Substitutions in a minibinder against bacterial lactoylglutathione lyase

The surface that the binder covered on bacterial lactoylglutathione lyase centered on a largely hydrophobic loop, with a helix on one side and strands and an arginine-bearing tail on the other. The binder was a helical protein of 66 residues.

Target sequence: MTEQADLINKLGLDSPTQVCLVVRELEQAAQYYENVLGIGPFVFPKIHYKEITYLGQPSDGYWEMAFARMGPLELELSCPLQTPSIYEDFLNEHGEGLHHLGFDIDDLDATIAQAESLGIGVLMSGRTDQGGFAHLDTRKVGGTIFEAIQRPAPRV

Starting binder: SVLFRQLRKFQDIVDAGDYTEAEMRAILDDLFDNGVKVEVSDEAEQEEIRKLMDQGFDMYLGHVSF

The predicted pose of the binder on its target:
Amino acid sequence: MTEQADLINKLGLDSPTQVCLVVRELEQAAQYYENVLGIGPFVFPKIHYKEITYLGQPSDGYWEMAFARMGPLELELSCPLQTPSIYEDFLNEHGEGLHHLGFDIDDLDATIAQAESLGIGVLMSGRTDQGGFAHLDTRKVGGTIFEAIQRPAPRV
Amino acid sequence: SVLFRQLRKFQDIVDAGDYTEAEMRAILDDLFDNGVKVEVSDEAEQEEIRKLMDQGFDMYLGHVSF
């Protein structure tokens, strides 16, 4: 209890809002989830990242995404199209499958700095005008990537 | 499905332009009125599709800047 509370207070990624699967055929997977599993509707936003880093270096990696509500969680389907990216790495090593848990955060730079102070590196990150993401290398225990997601501000 | 096709149309339109949230809402409403209601005669099915289109719209907005 005390040690669990201390862990939560250090990084604060304790309430996932997203689960991500890596798939080879994006639209076919989305249609399968909708038609067979009843998970949908899917949307396919084109997010234009101003800066992408991969293992600490600028990257031209590109992937497409589809999103649907899955109960209290958002389901992301990600399909890599251009290397390098952690999604292509995952497909090459594991095939299709569960890639990460995502967590909404308020300040991406602060979250990255906190993760790095705890010895947790950033596998891939990207920035938009109003937000961004960072895939944190939390794989040391449990093999699971945690993604910090700073979403665009709600419209007023 | 009608739902899948109409939401894809919505996204193709909004990706090709530079629309406000109000303009995107109007585009979605037009696709419902002139697409879904033309293809689907059952009113209960129309209402269910509308709810799902609205859900997709909200999810799309959560991912994009405008």

The binder's first helix lay along the target loop from Pro41 to Lys46 and reached helical Glu27 and Gln31. Its third helix and tail covered the same loop, strand residues Phe67 to Arg69 and Glu74, and Arg151 and Arg155. All structures and binding changes here came from a prediction model's assessment of each interface, not from measurement. Each mutant was built on and compared with the reference, the best design up to that point.

The first mutant was Phe4Ile/Arg8Tyr/Thr20Glu/Leu52Asn. Phe4 had packed against target Glu27, Gln31 and Phe44, Arg8 had paired with Glu27 and leaned on Phe44, Thr20 had grazed Arg155, and Leu52 had rested on Pro41. The set was predicted to destabilize the complex. Ile4 reached only target Glu34, Tyr8 kept Phe44 without the salt bridge, Glu20 made no lasting contact, and Asn52 stayed on Pro41. Reduced hydrophobic cover was a plausible cause.

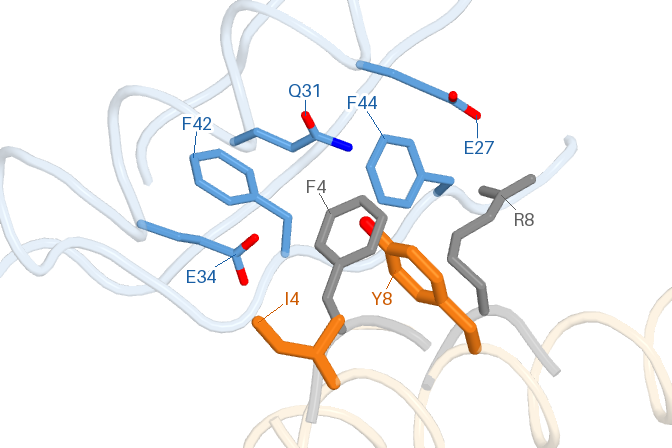
Phe4Ile/Arg8Tyr near target Glu27, Gln31, Glu34 and Phe44, with old side chains gray, new ones orange and target residues blue. The close-ups each come from a single predicted structure, whose polar contacts are dashed; the text goes by what most predictions agree on, which may be fewer bonds.

Gly62Tyr replaced a third-helix glycine that had only brushed target Arg151 and Pro152. By the model, this mutant was far less likely to bind. It had no reliable placement on the target, so no contacts could explain why.

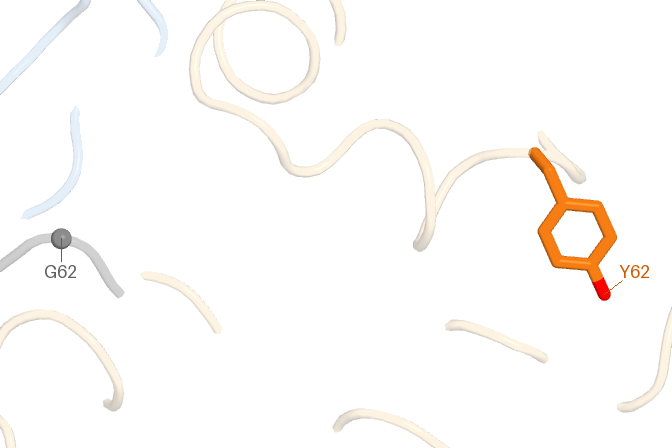
Gly62Tyr overlaid on the reference pose, with no target residue near enough to draw.

Phe4Leu/Arg8Pro/Asp15Ser/Phe66Tyr altered Phe4 and Arg8, both on target Phe44, along with Asp15 on Lys46 and the terminal Phe66 on Arg155. A large destabilization was predicted, and the binder's position became uncertain. Proline lacks the backbone NH that a helix needs, making Pro8 a suspect, though it was not tested alone.

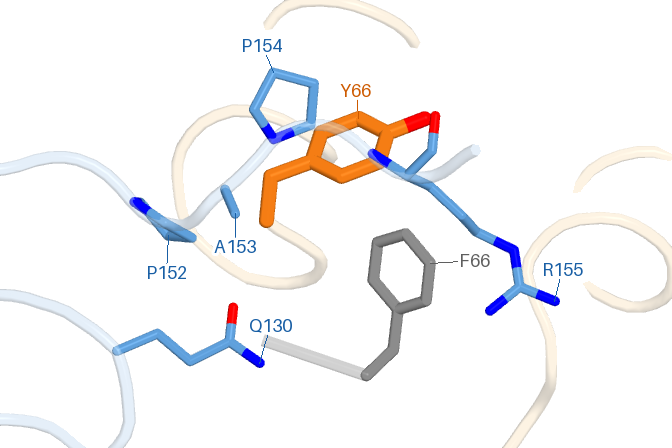
Phe66Tyr overlaid on the reference pose, near target Pro152 to Arg155.

Gln11Tyr changed a first-helix residue that had packed on target Val43 and Phe44 and hydrogen-bonded to the Phe44 backbone. The model made binding less likely. Tyr11 kept only Val43, and the binder shifted, losing its Leu3 and Tyr60 packing and its Arg8 salt bridge. The ring probably fitted poorly where a polar group had met the loop backbone.

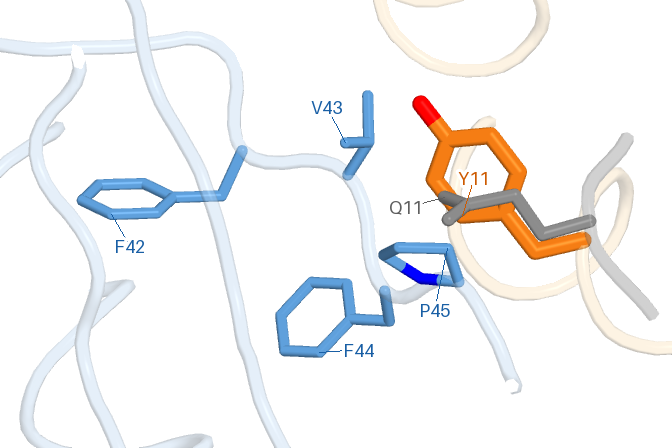
Gln11Tyr beside target Phe42 to Pro45.

Leu3Val shortened a side chain lying on target Pro41. Predicted stability was essentially unchanged, and the reference stayed. Val3 still touched Pro41, while binder Ser1 and Phe4 picked up target Glu34, suggesting that either aliphatic residue served.

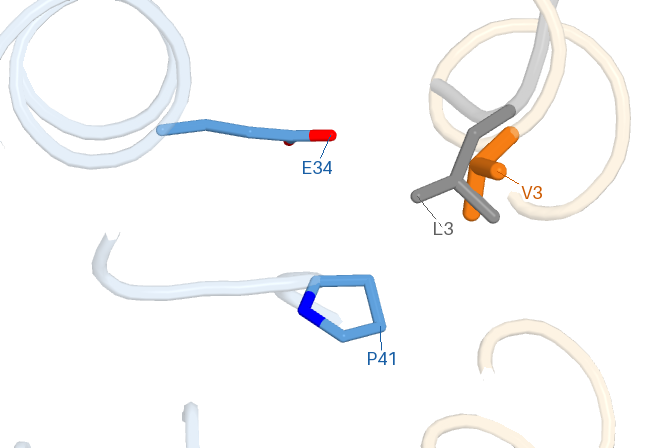
Leu3Val with target Glu34 and Pro41.

Arg8Lys exchanged the basic residue that had met target Glu27 and Phe44. The mutant was about as likely to bind, by the model, and was not adopted. Lys8 preserved both contacts, as suited another long, positive side chain.

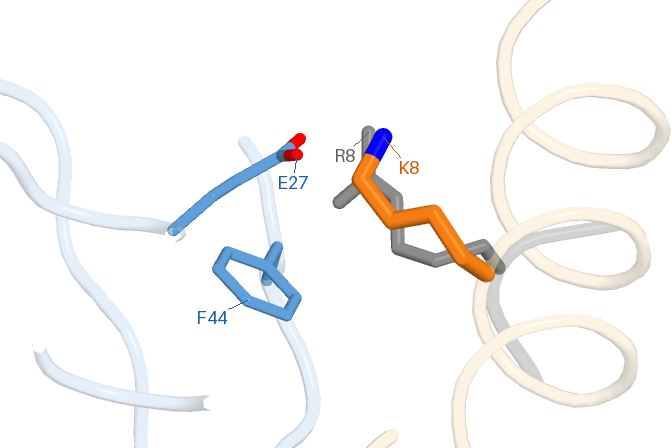
Arg8Lys with target Glu27 and Phe44.

Leu7Arg put a charge in place of a first-helix leucine on target Pro41. This was predicted to destabilize the complex. Arg7 kept Pro41 and added a salt bridge to target Glu34, plus packing and a backbone hydrogen bond at Phe42, while binder Arg8 left Phe44. The gains may not have repaid the cost of confining a charge against a hydrophobic loop.

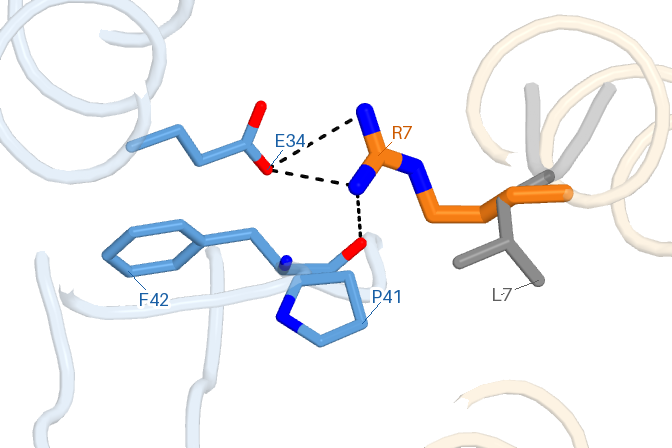
Leu7Arg with target Glu34, Pro41 and Phe42.

Phe4Met/Leu7Gln/Gln11Phe/His63Tyr combined three first-helix residues lining the target loop with His63, which had packed on target Pro45 and Phe67 and hydrogen-bonded to Glu74 and Arg151. The mutant was less likely to bind, by the model, and took a different pose. Met4 touched target Glu27, Ala30 and Phe44, Gln7 took over the Phe44 backbone bond, Phe11 lay on Pro45 and Lys46, and Tyr63 met only Arg155. Losing the histidine's network probably contributed.

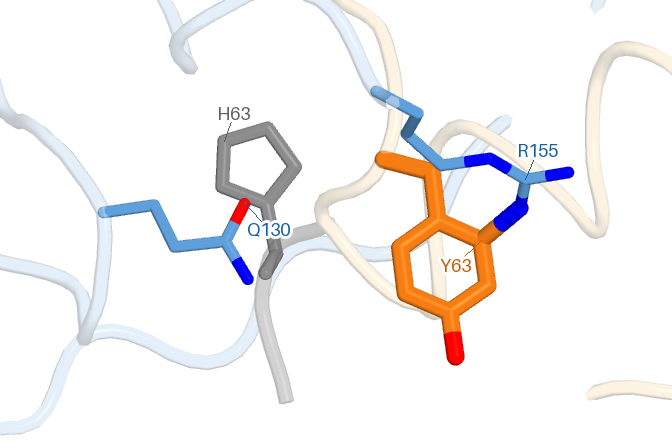
His63Tyr near target Gln130 and Arg155, with the old binder overlaid on the new pose.

Gly35Asp/Gly62Tyr paired a second-helix glycine lacking stable target contacts with the glycine near target Arg151. Binding became far less likely in the model, which found no dependable pose. The result resembled that of Tyr62 alone and said little about Asp35.

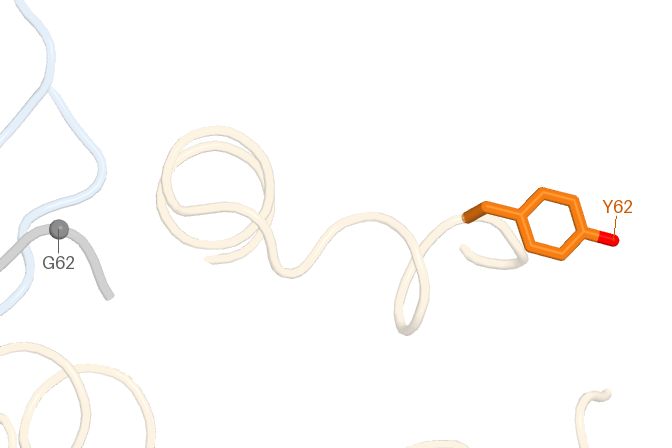
Gly62Tyr from the double mutant overlaid on the reference pose, with no target residue in drawing range.

Gln11Ser/Ser65Gly shrank the residue bonded to the target Phe44 backbone and a tail serine that had skimmed Gln130 and Pro152. The pair was predicted to stabilize the complex and became the reference. Ser11 kept the backbone bond and Phe44 packing, and Gly65 lightly touched target Pro152 to Arg155. Binder Phe4 gained target Ala30 and Asp15 bonded to His48, although Arg8 neared the like-charged Lys46. A closer fit of the helix or a freer tail could have been responsible.

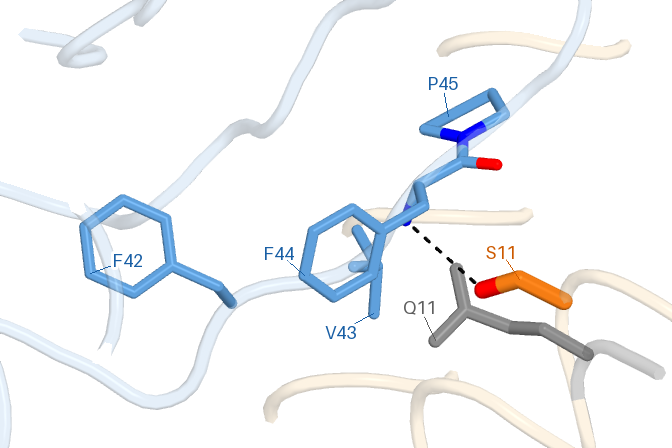
Gln11Ser beside target Phe42 to Pro45.

Asp15Asn neutralized the first-helix residue that now packed on target Lys46 and bonded to His48. The model judged it more likely to bind, and it was carried forward. Asn15 hydrogen-bonded to the backbone of target Phe44 and Lys46 and packed on Pro45 and Lys46. Binder Arg8 moved away from Lys46 and lost its Glu27 salt bridge. The likely advantage was that an amide can donate hydrogen bonds to backbone carbonyls, which a carboxylate cannot.

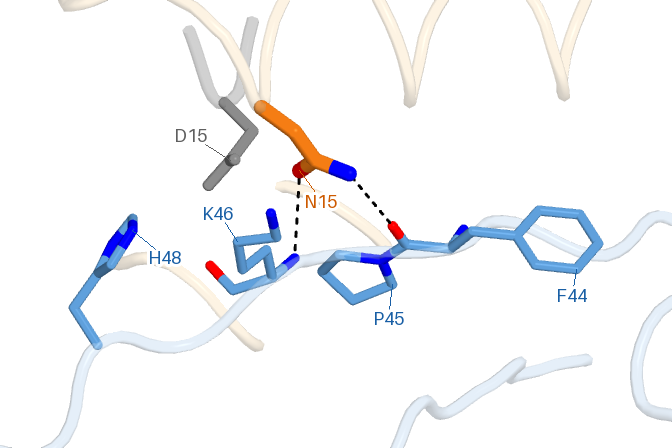
Asp15Asn with target Phe44, Pro45, Lys46 and His48.

Phe66Ala removed the terminal ring from target Arg155. The complex was predicted to be less stable. Ala66 relocated to target Trp63 and Phe133, its backbone bonding to Tyr87, His135 and Glu147, while binder Met59 lost Val43 and His63 lost Pro45. The relocated tail may have pulled the third helix away from the loop.

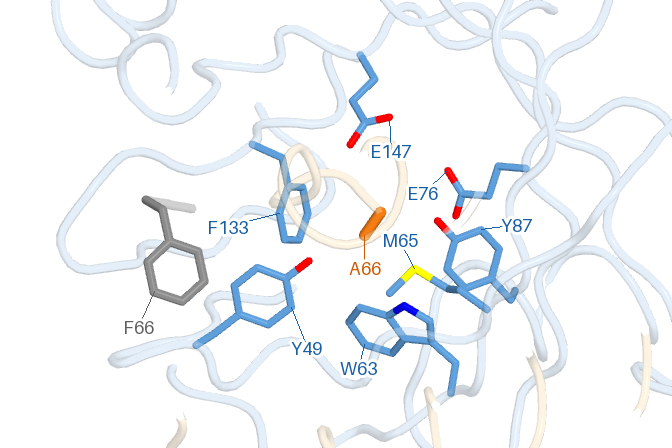
Phe66Ala near target Trp63, Tyr87, Phe133 and Glu147, with the old binder overlaid on the new pose.

Ser11Ala/Met59Ile changed the serine on target Phe44 and a third-helix methionine spanning Val43, Phe67, Ala68 and Arg69. The model predicted strong destabilization. Ala11 touched Phe44 without the hydrogen bond, and Ile59 kept only Val43 and Phe67. Binder Ser1 and Phe4 lost target Glu34 and Leu7 lost Val43, although Phe66 gained Gly132 and Ile149. Either the missing hydroxyl or isoleucine's branching near the backbone could have been at fault.

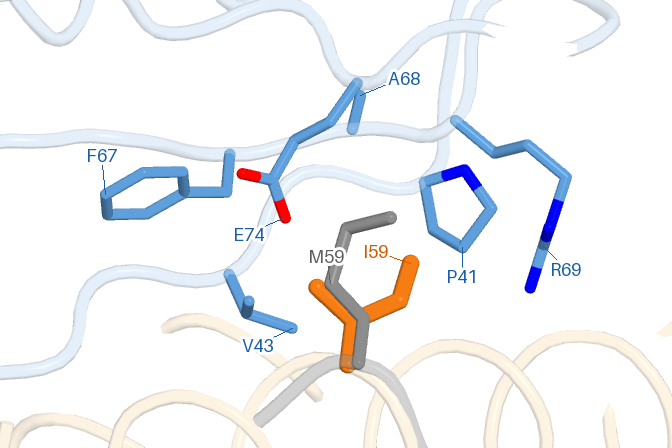
Met59Ile with target Val43, Phe67, Ala68 and Arg69.

Ser1Met/Phe4Ala/Leu7Met/Tyr60Lys replaced Ser1, bonded to target Glu34; Phe4, spread over the target helix and Phe44; Leu7, on Pro41 and Val43; and Tyr60, on Val43 and Pro45. This mutant was much less likely to bind, by the model, and had no trustworthy pose. Removing both aromatic rings probably stripped away too much packing.

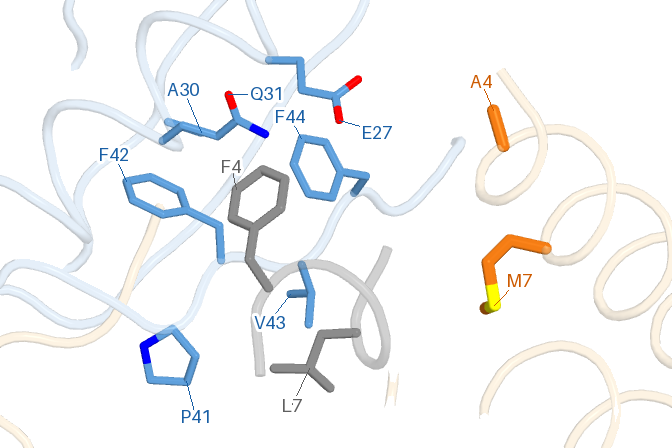
Phe4Ala/Leu7Met overlaid on the reference pose, near target Glu27, Ala30, Gln31 and Pro41 to Phe44.

Gln55Glu/Met59Leu/Gly62Tyr/Phe66Leu reworked the third helix and tail. Gln55 had grazed target Pro41, Met59 had spanned Val43 and the strand, Gly62 had brushed Arg151 and Pro152, and Phe66 had lain on Arg155. Together they were predicted to stabilize the complex, giving a new reference. Glu55 remained peripheral, Leu59 held target Val43, Phe67 and Ala68, and Leu66 kept Arg155. Tyr62 packed on target Arg151 and hydrogen-bonded to it and Asp104, and binder His63 regained its bond to Arg151. Given its earlier results, tyrosine apparently needed other changes, made here or inherited, to fit. No single substitution could be credited.

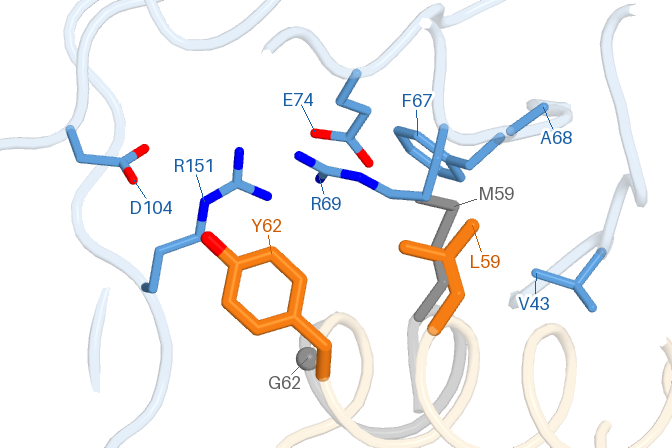
Met59Leu/Gly62Tyr with target Val43, Phe67, Ala68, Asp104 and Arg151.

Ser11Gln/Gly56Ala/Tyr62Gln/Leu66Phe altered the residues on target Phe44, Arg151 and Arg155, plus third-helix Gly56, which had lightly touched Pro41 and Val43. Predicted stability fell sharply, and no convincing pose emerged. Gln11 and Phe66 had been accommodated before, which cast more suspicion on Ala56 and the loss of Tyr62.

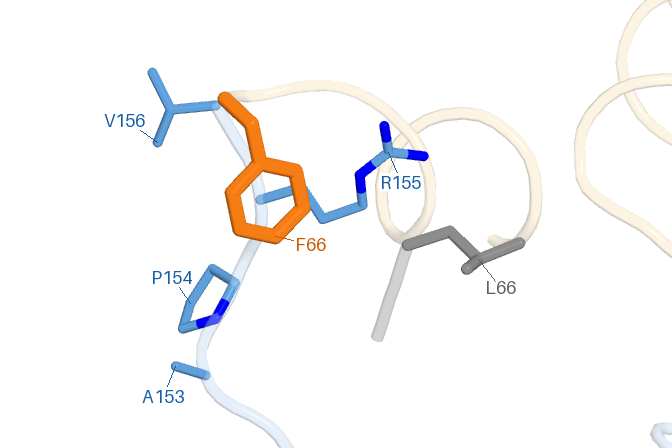
Leu66Phe overlaid on the reference pose, near target Ala153 to Val156.

Asn15Asp/Gly56Ala changed the amide bonded to the target loop's backbone and the glycine facing Pro41 and Val43. By the model, binding was far less likely. Asp15 lost the backbone bonds and only packed on target Lys46, Ala56 pressed on Pro41, and binder Leu7 lost Val43. This agreed with the earlier preference for asparagine, and the added methyl may also have crowded the loop.

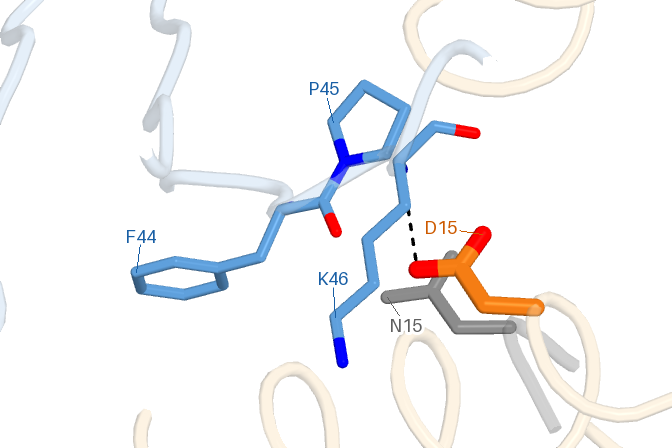
Asn15Asp with target Phe44, Pro45 and Lys46.

Gln46Leu/His63Glu joined a third-helix glutamine with no persistent target contact to the histidine on target Pro45, Phe67, Glu74 and Arg151. The pair was predicted to destabilize the complex greatly, leaving the pose unresolved. Glu63 was the likelier cause, since it would have removed the ring and put a negative charge beside target Glu74.

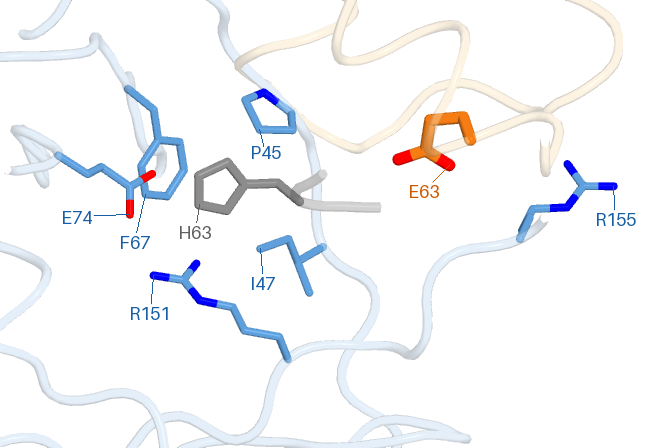
His63Glu overlaid on the reference pose, near target Pro45, Phe67, Glu74 and Arg151.

The best design overall carried Gln11Ser/Asp15Asn/Gln55Glu/Met59Leu/Gly62Tyr/Ser65Gly/Phe66Leu. It had a confidently modelled interface and was far more likely to bind than the starting design, by the model.

Final binder: SVLFRQLRKFSDIVNAGDYTEAEMRAILDDLFDNGVKVEVSDEAEQEEIRKLMDEGFDLYLYHVGL

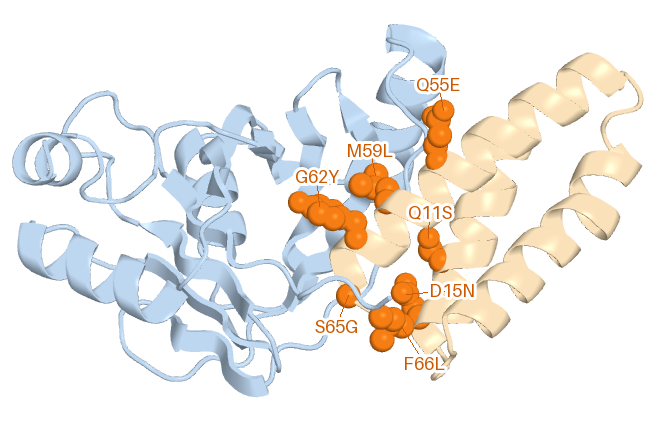
The final complex, with the target pale blue, the binder pale orange and side chains that differ from the start as orange spheres.

The predictions favored a binder that covered the target's Pro41 to Lys46 loop with hydrophobic side chains and met its backbone with small, neutral polar ones. On the binder's first helix, that meant Phe4 against the target helix and Phe44, Leu7 on Pro41 and Val43, and Ser11 and Asn15 for the backbone bonds. Position 3 accepted leucine or valine, and position 8 arginine or lysine, whose salt bridge appeared dispensable. On the third helix, the favored arrangement had Leu52 and Gly56 by target Pro41, Leu59 and Tyr60 around Val43, and His63 linking Glu74 and Arg151, followed by a sizeable hydrophobic residue at 66 on Arg155. Tyr62 was favored only in the company of other substitutions.

The model disfavored arginine at binder position 7, tyrosine at 11, aspartate in place of Asn15, and alanine at 66. Evidence against Pro8, Ala56 and replacing Phe4, Tyr60 or His63 came only from combined substitutions. Extra salt bridges or hydrogen bonds did not raise predicted stability when they came at the expense of packing on the central loop.